# Designing a minibinder for Rickettsia bellii thymidylate kinase

The target, thymidylate kinase: MSKLKQGTFITFEGGEGIGKSTQCQMLYEYLKSQNIPVILTREVGGTNVAEKMREILVHTDLLPMSELLQAMAARYDHMVKKIIPALQAGNIVICDRFIDSTACYQGLELENGIELVYNLHKDLMPPLMPDLTFFIDVESSIAIERVNSRNMSNKFDVRGLDFYNKIYDCFKGLSKKFPERIVTIKASDLNPEQVHELIKKHLNLI

The starting 64-residue binder: MRRYLTDESFREALRMARAFYENGDYELARIVLDLIEYLKAKSDGGYEDDALYDFDELRRLVNR

Computed backbone of the complex, before any changes:
């Protein structure tokens, strides 16, 4: 029997090119196939307003603090209008990126910014943290190699590698900081189905 | 090192809150102002008087 309770909030975290969205979708489809109430959502996004804010984040050069504030405002809208109501209705919520992504993508650019992000969330957001976070751990060299195998290797990839490493180290550090919430799935040498099996085992679905 | 909220980022955040207010998104305007206030408390410096006036004015509008 599944040990996954109604109203469980699950997030997926990690850098780019690691198959995170694929794993979100696979878990969502599996739970649907088991007739378990579930929604799939993402950040930054998930509501009409939050999706508009995502477009600003992507297409506008914002100061680092403004980028953080935009992400936090979008988070508030998403939590109040979609995540919390869905959880209260008994759905499992699967969210592709959440607070840990804000800490790594926005907080790292600020002095003591990681701690700031978690304090902002604790003090100013609705009082909800994920029940469980899957960190999809793919080493940066392997993630870059997978991207580069498509004949995209060039000098910009060197800059990308430094950024990939910075983000990876951030998530790795968070997984050590929050070991009761963040579960590391070592995926460097695994195909998507193997990663999905590990996730299902962690949730006692198999 | 950088302060959490520079003069420039303060003004940019105020524009964001005002845009929410003008679009009728009063709760989002409120949360952005709350975020600004929190970050101001953690910053070392005074801000320009015109920006502080704008902040106070928008706070009053949102809290009506």
């Amino acid at each position: 029997m599944s040990k996954l309770k109604q109203g469980t909030f699950i997030t997926f975290e990690g850098g780019e090119g690691i198959g995170k969205s694929t794993q979100c979708q696979m878990l969502y489809e599996y739970l649907k196939s088991q007739n378990i109430p579930v929604i799939l959502t993402r950040e930054v996004g998930g509501t009409n307003v939050a999706e508009k804010m995502r477009e600003i984040l992507v297409h506008t050069d914002l100061l680092p603090m403004s980028e953080l504030l935009q992400a936090m405002a979008a988070r508030y809208d998403h939590m109040v209008k979609k995540i919390i109501p869905a959880l209260q209705a008994g759905n499992i919520v699967i969210c592709d990126r959440f607070i840990d992504s804000t800490a790594c993508y926005q907080g790292l650019e600020l002095e003591n910014g990681i701690e700031l992000v978690y304090n902002l969330h604790k003090d100013l957001m609705p009082p909800l943290m994920p029940d469980l976070t899957f960190f999809i751990d793919v080493e940066s060299s392997i993630a870059i190699e997978r991207v580069n195998s498509r004949n995209m290797s060039n000098k910009f990839d060197v800059r990308g590698l430094d950024f990939y490493n910075k983000i990876y180290d951030c998530f790795k550090g968070l997984s050590k900081k929050f070991p009761e919430r963040i579960v590391t799935i070592k995926a460097s040498d695994l195909n998507p189905e193997q990663v999905h099996e590990l996730i299902k085992k962690h949730l006692n679905l198999i | 090192m950088r302060r959490y909220l520079t003069d420039e980022s303060f003004r940019e955040a105020l524009r964001m809150a005002r845009a929410f207010y003008e679009n009728g998104d009063y709760e989002l305007a409120r949360i952005v102002l709350d975020l600004i206030e929190y970050l101001k408390a953690k910053s070392d410096g005074g801000y320009e008087d015109d920006a502080l006036y704008d902040f106070d004015e928008l706070r009053r509008l949102v809290n009506r």

The site is largely helical. Binder helix 1 lies against target M53, L63, M65, S66, L69 and Q70, while helix 2 covers a mostly hydrophobic patch including target L69, M72, Y76, L120 and L124. Every structure, gain, loss and tie described here is computed rather than measured. Each variant modifies the working design, the best so far.

## R2→H, E8→F, D34→W, I36→Y

Binder E8 rests on target L63, R2 and D34 graze target E111 and L124 respectively, and I36 has no steady partner. What happens when all four become rings?

The variant ranks far worse and has no reliable pose, leaving the cause unclear.

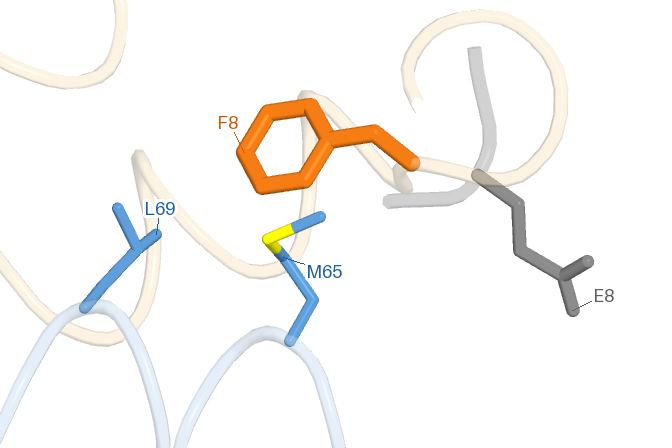
E8→F near target M65 and L69, with the old binder overlaid on the new pose, the old side chain gray, the new orange and target residues blue. In every panel, a dashed line is a polar contact in that particular model; the discussion ignores those that don't recur across predictions.

## Y4→I, E12→M, E27→Y, Y38→F

Binder Y4 touches target L116, while E12, E27 and Y38 hydrogen-bond to target L63 and S66, Y76, and D123 respectively. How do less polar replacements fare?

They are expected to hurt greatly, and the binder cannot be placed confidently. Losing several hydrogen bonds together may be responsible.

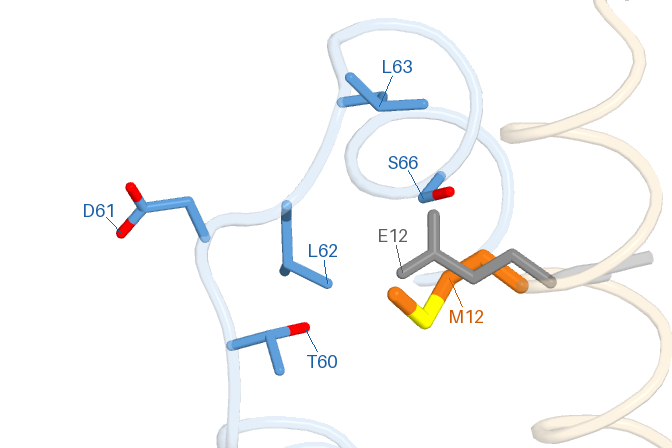
E12→M beside target L62, L63 and S66.

## F20→Y, I31→F, L35→M

Binder F20 meets target M53, I31 meets target Y76 and M125, and L35 meets target L69, M72 and L124. What does reshaping them do?

It is predicted to strengthen binding greatly, and this becomes the working design. All three keep their partners and reach target A73, while F31 adds target M72 and L124. Fuller hydrophobic packing probably explains the gain, though no substitution can claim it alone.

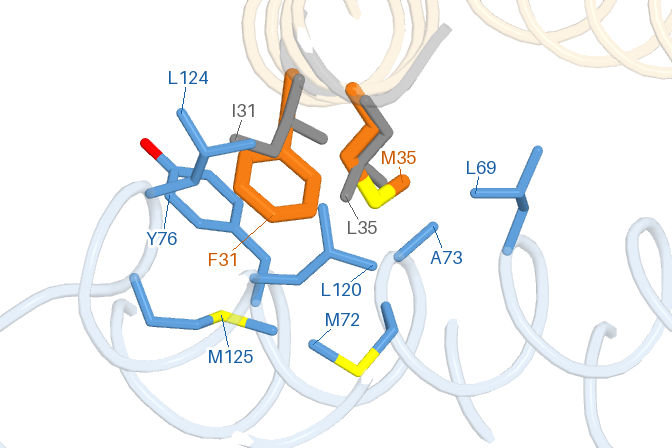
L35→M and I31→F among target L69, M72, A73, Y76 and L124.

## Y38→W

Binder Y38 lies against target L120, D123 and L124, hydrogen-bonding to D123. Does a larger ring matter?

The variant ranks about the same and is not kept. W38 retains the bond and adds target L116 and N119, so extra contact need not bring a gain.

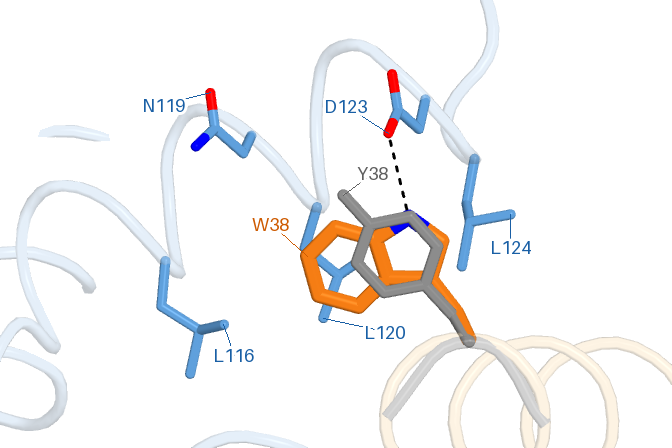
Y38→W with target L116, N119, L120, D123 and L124.

## M16→L, E27→D, L28→Y

Binder M16 touches target L69 and Q70, E27 hydrogen-bonds to target Y76, and L28 touches target A73 and D77. What follows from replacing them?

The result is a tie in silico, so the working design stands. Y28 hydrogen-bonds to the backbone of target A73 and A74, but D27 only brushes Y76 and L16 loses L69. Gains and losses may cancel.

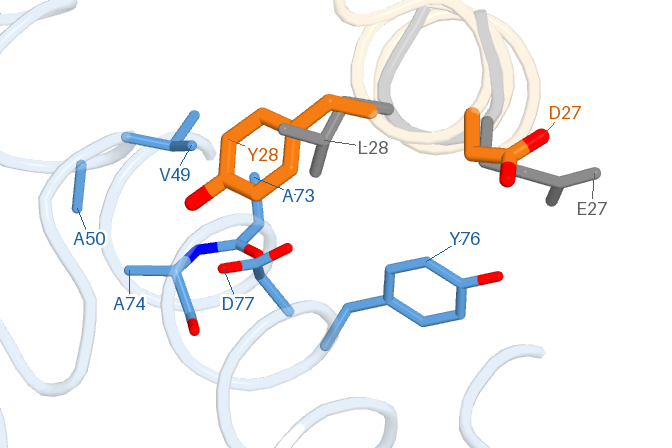
L28→Y and E27→D near target A73, A74, Y76 and D77.

## M35→F

Binder M35 sits among target L69, M72, A73 and L124. How does an aromatic ring compare?

It underperforms in silico and is dropped. F35 trades target M72 and A73 for M65 and L120, suggesting that a rigid ring cannot settle where flexible methionine does.

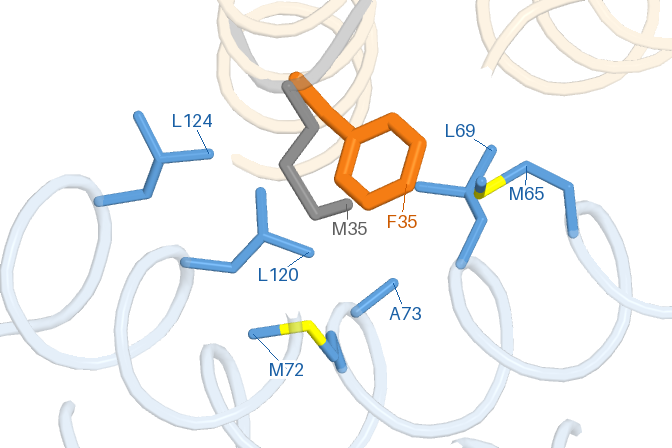
M35→F among target M65, L69, M72, A73 and L120.

## Y4→L, M16→L, Y38→W

Binder Y4 contacts target M65 and L116, M16 contacts target L69 and Q70, and Y38 bonds to target D123. Where does this combination rank?

It ranks level with the working design, which stays. L4 only skims its partners and L16 loses L69, perhaps offsetting the wider reach of W38.

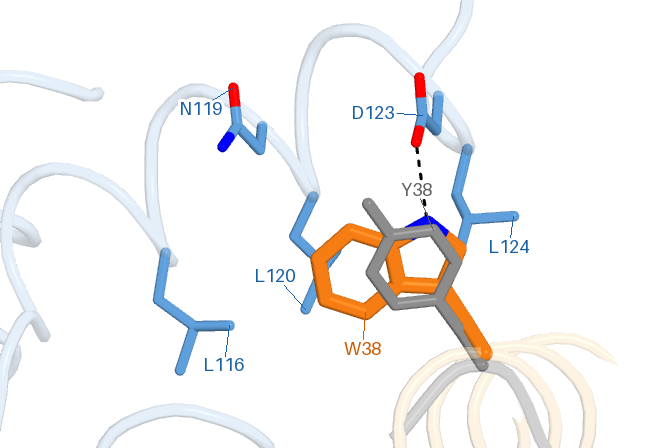
Y38→W beside target L116, N119 and D123.

## F31→W, V32→I, D34→L

Binder F31 nestles among target M72, A73, Y76, L124 and M125, while V32 grazes A73 and D34 grazes L124. What does more hydrophobic bulk do?

It is predicted to weaken binding greatly. I32 gains firmer contact with target A73, but W31 loses M72. Crowding is plausible, though no substitution is isolated.

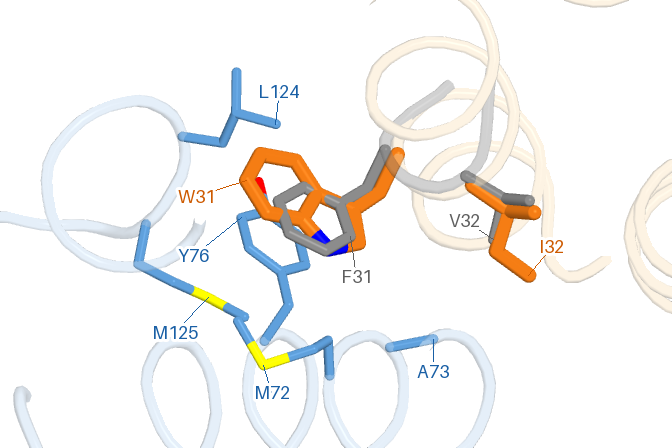
F31→W and V32→I near target M72, A73 and Y76.

## A13→F, M16→H, R30→Y, F31→V

Binder A13 grazes target L69, M16 touches L69 and Q70, R30 hydrogen-bonds to target Y76, and F31 fills the neighbouring patch. How does the interface respond?

The variant ranks far worse, with no dependable pose. Shrinking binder F31 or crowding position 13 could each contribute.

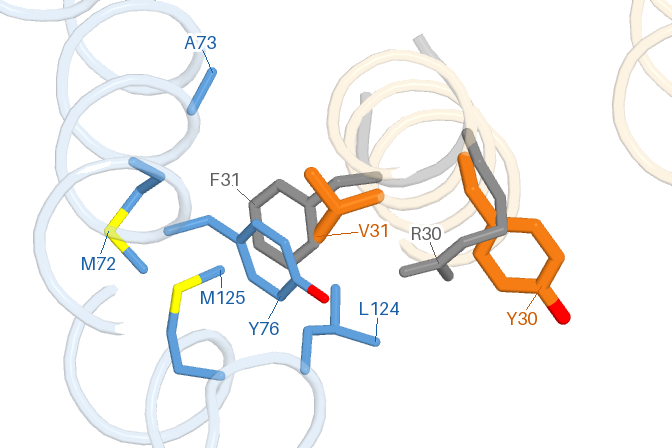
F31→V and R30→Y near target M72, Y76 and M125.

## L28→H

Binder L28 leans on target A73 and D77. What does histidine do here?

It is expected to hurt substantially. H28 hydrogen-bonds to D77 but leaves A73, and helix 1 loses contacts with target L63 and L69. The binder may shift, but the local contacts do not explain so large a drop.

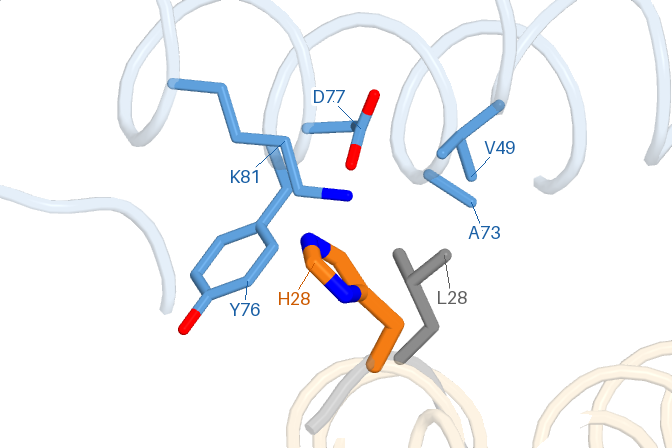
L28→H beside target A73, Y76 and D77.

## L5→I, M16→L, Y38→W

Binder L5 brushes target M65 and L69, M16 meets target L69 and Q70, and Y38 bonds to target D123. How does this trio fare?

It ranks worse. I5 settles on target M65, but L16 makes only glancing contact and binder E12 no longer packs against target L63 and S66. Helix 1 may be seated less well.

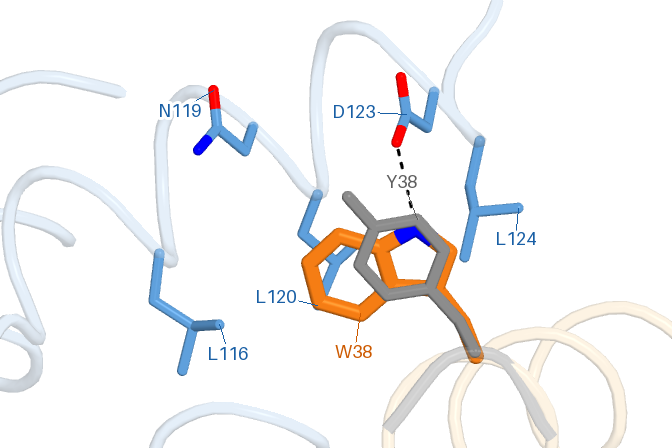
Y38→W near target L120, D123 and L124.

## S9→E, E12→D, L28→E, Y38→W

Binder S9 touches target M65, E12 touches target L63 and S66, L28 touches target A73 and D77, and Y38 bonds to target D123. What comes of a more acidic face?

Predicted binding is essentially unchanged, and nothing is carried forward. E9 bonds to the target M65 backbone. E28 forms a salt bridge with target K81, possibly offset by repulsion from D77.

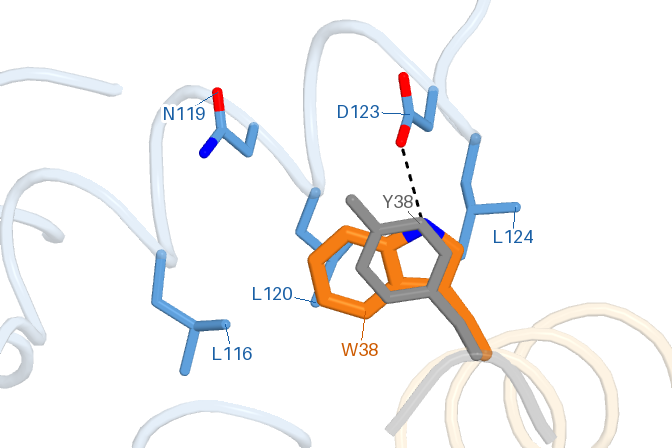
Y38→W alongside target N119, L120 and D123.

## Y38→F

Binder Y38 hydrogen-bonds to target D123. What happens without its hydroxyl?

The variant ranks about the same, and tyrosine stays. F38 still covers target L120, D123 and L124, suggesting that ring packing matters more than the bond.

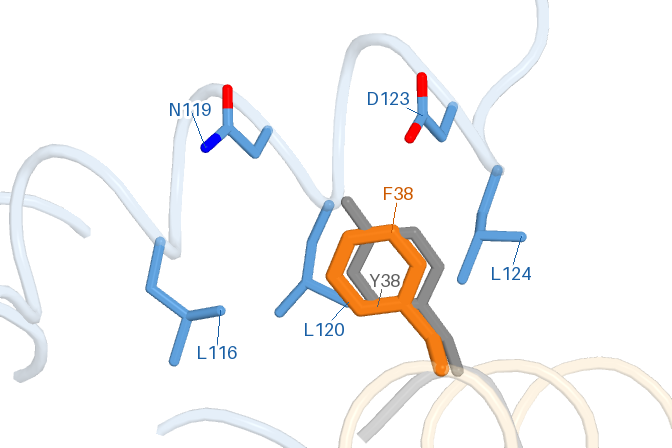
Y38→F against target L120, D123 and L124.

## E8→M, S9→V, E12→Q, Y38→F

Binder E8, S9 and E12 line target L63, M65 and S66, while Y38 bonds to target D123. What does reducing charge and polarity do?

This variant underperforms in silico, even though Q12 gains hydrogen bonds to the backbone of target D61 and L63. The contacts do not explain the loss.

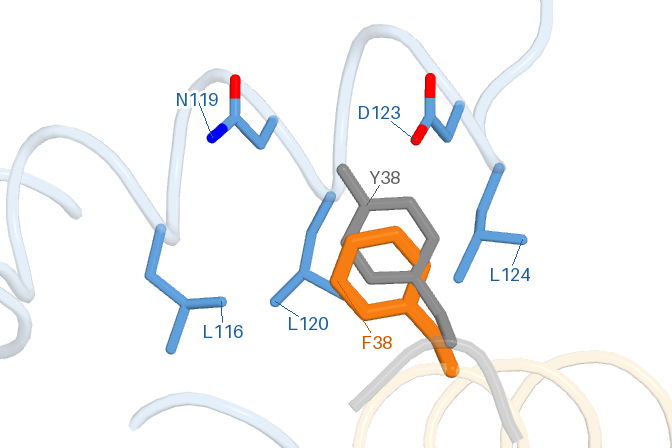
Y38→F near target N119, L120 and D123.

## E8→M

Binder E8 rests on target L63. How does methionine fare by itself?

It ranks slightly better and joins the working design. M8 touches the same leucine, which may prefer a nonpolar neighbour.

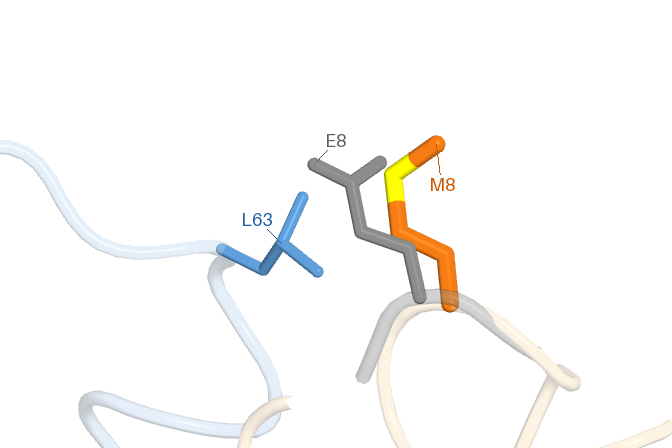
E8→M beside target L63.

## E12→D, M16→L, A19→I, N23→H

Binder E12 hydrogen-bonds to target L63 and S66, M16 touches target S66, L69 and Q70, and A19 and N23 lack steady partners. What does reworking helix 1 bring?

The variant outperforms the working design in silico and replaces it. D12 keeps both bonds, I19 reaches target M53, and H23 reaches target I56. Binder A13, R15 and Y20 gain hydrogen bonds to target S66, D61 and Q70 respectively. The longer contact surface probably helps, with credit belonging to the set.

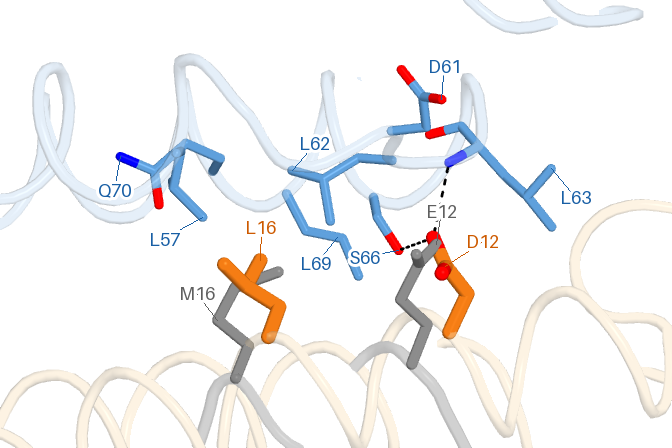
E12→D and M16→L near target L63, S66, L69 and Q70.

## A13→N, I19→F, L39→Y

The backbone of binder A13 bonds to target S66, I19 touches target M53, and L39 touches target M65, L69 and L116. What if all three grow?

Binding is predicted to weaken sharply, and no trustworthy pose emerges. Bulk or polarity in snug positions may be the cause.

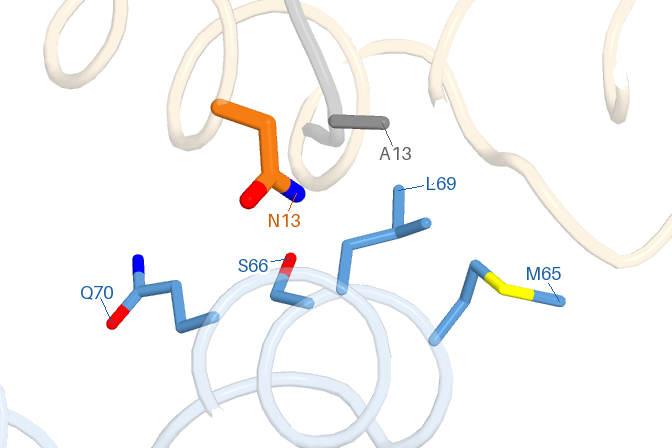
A13→N near target M65, S66, L69 and Q70.

## What this target wants

The best design overall: MRRYLTDMSFRDALRLARIYYEHGDYELARFVLDMIEYLKAKSDGGYEDDALYDFDELRRLVNR

It carries E8→M, E12→D, M16→L, A19→I, F20→Y, N23→H, I31→F and L35→M, and ranks far better than the start, with a confidently predicted interface.

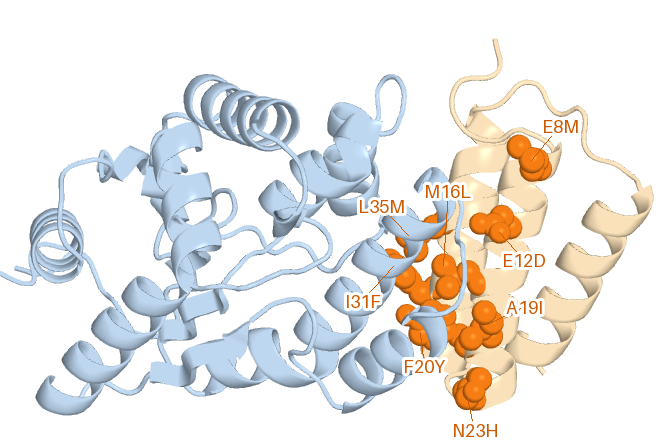
The final complex, with the target pale blue, the binder pale orange and side chains changed from the start as orange spheres.

The predictions favor a fitted hydrophobic core on helix 2, with binder F31, M35 and L39 covering target M65, L69, M72, A73, Y76 and L124. Binder position 38 accepts tyrosine, phenylalanine or tryptophan about equally.

On helix 1, they favor nonpolar M8 against target L63 and an acidic residue at 12 bonding to target S66 and the L63 backbone. Binder L16, I19, Y20 and H23, each adopted as part of a set, extend the packing across target Q70, M53 and I56.

They disfavor phenylalanine at binder position 35 and histidine at 28, although tyrosine and glutamate at 28 are tolerated in combinations. Combined substitutions also argue, less specifically, against replacing F31 with tryptophan or valine, enlarging A13, or removing several hydrogen-bonding groups at once.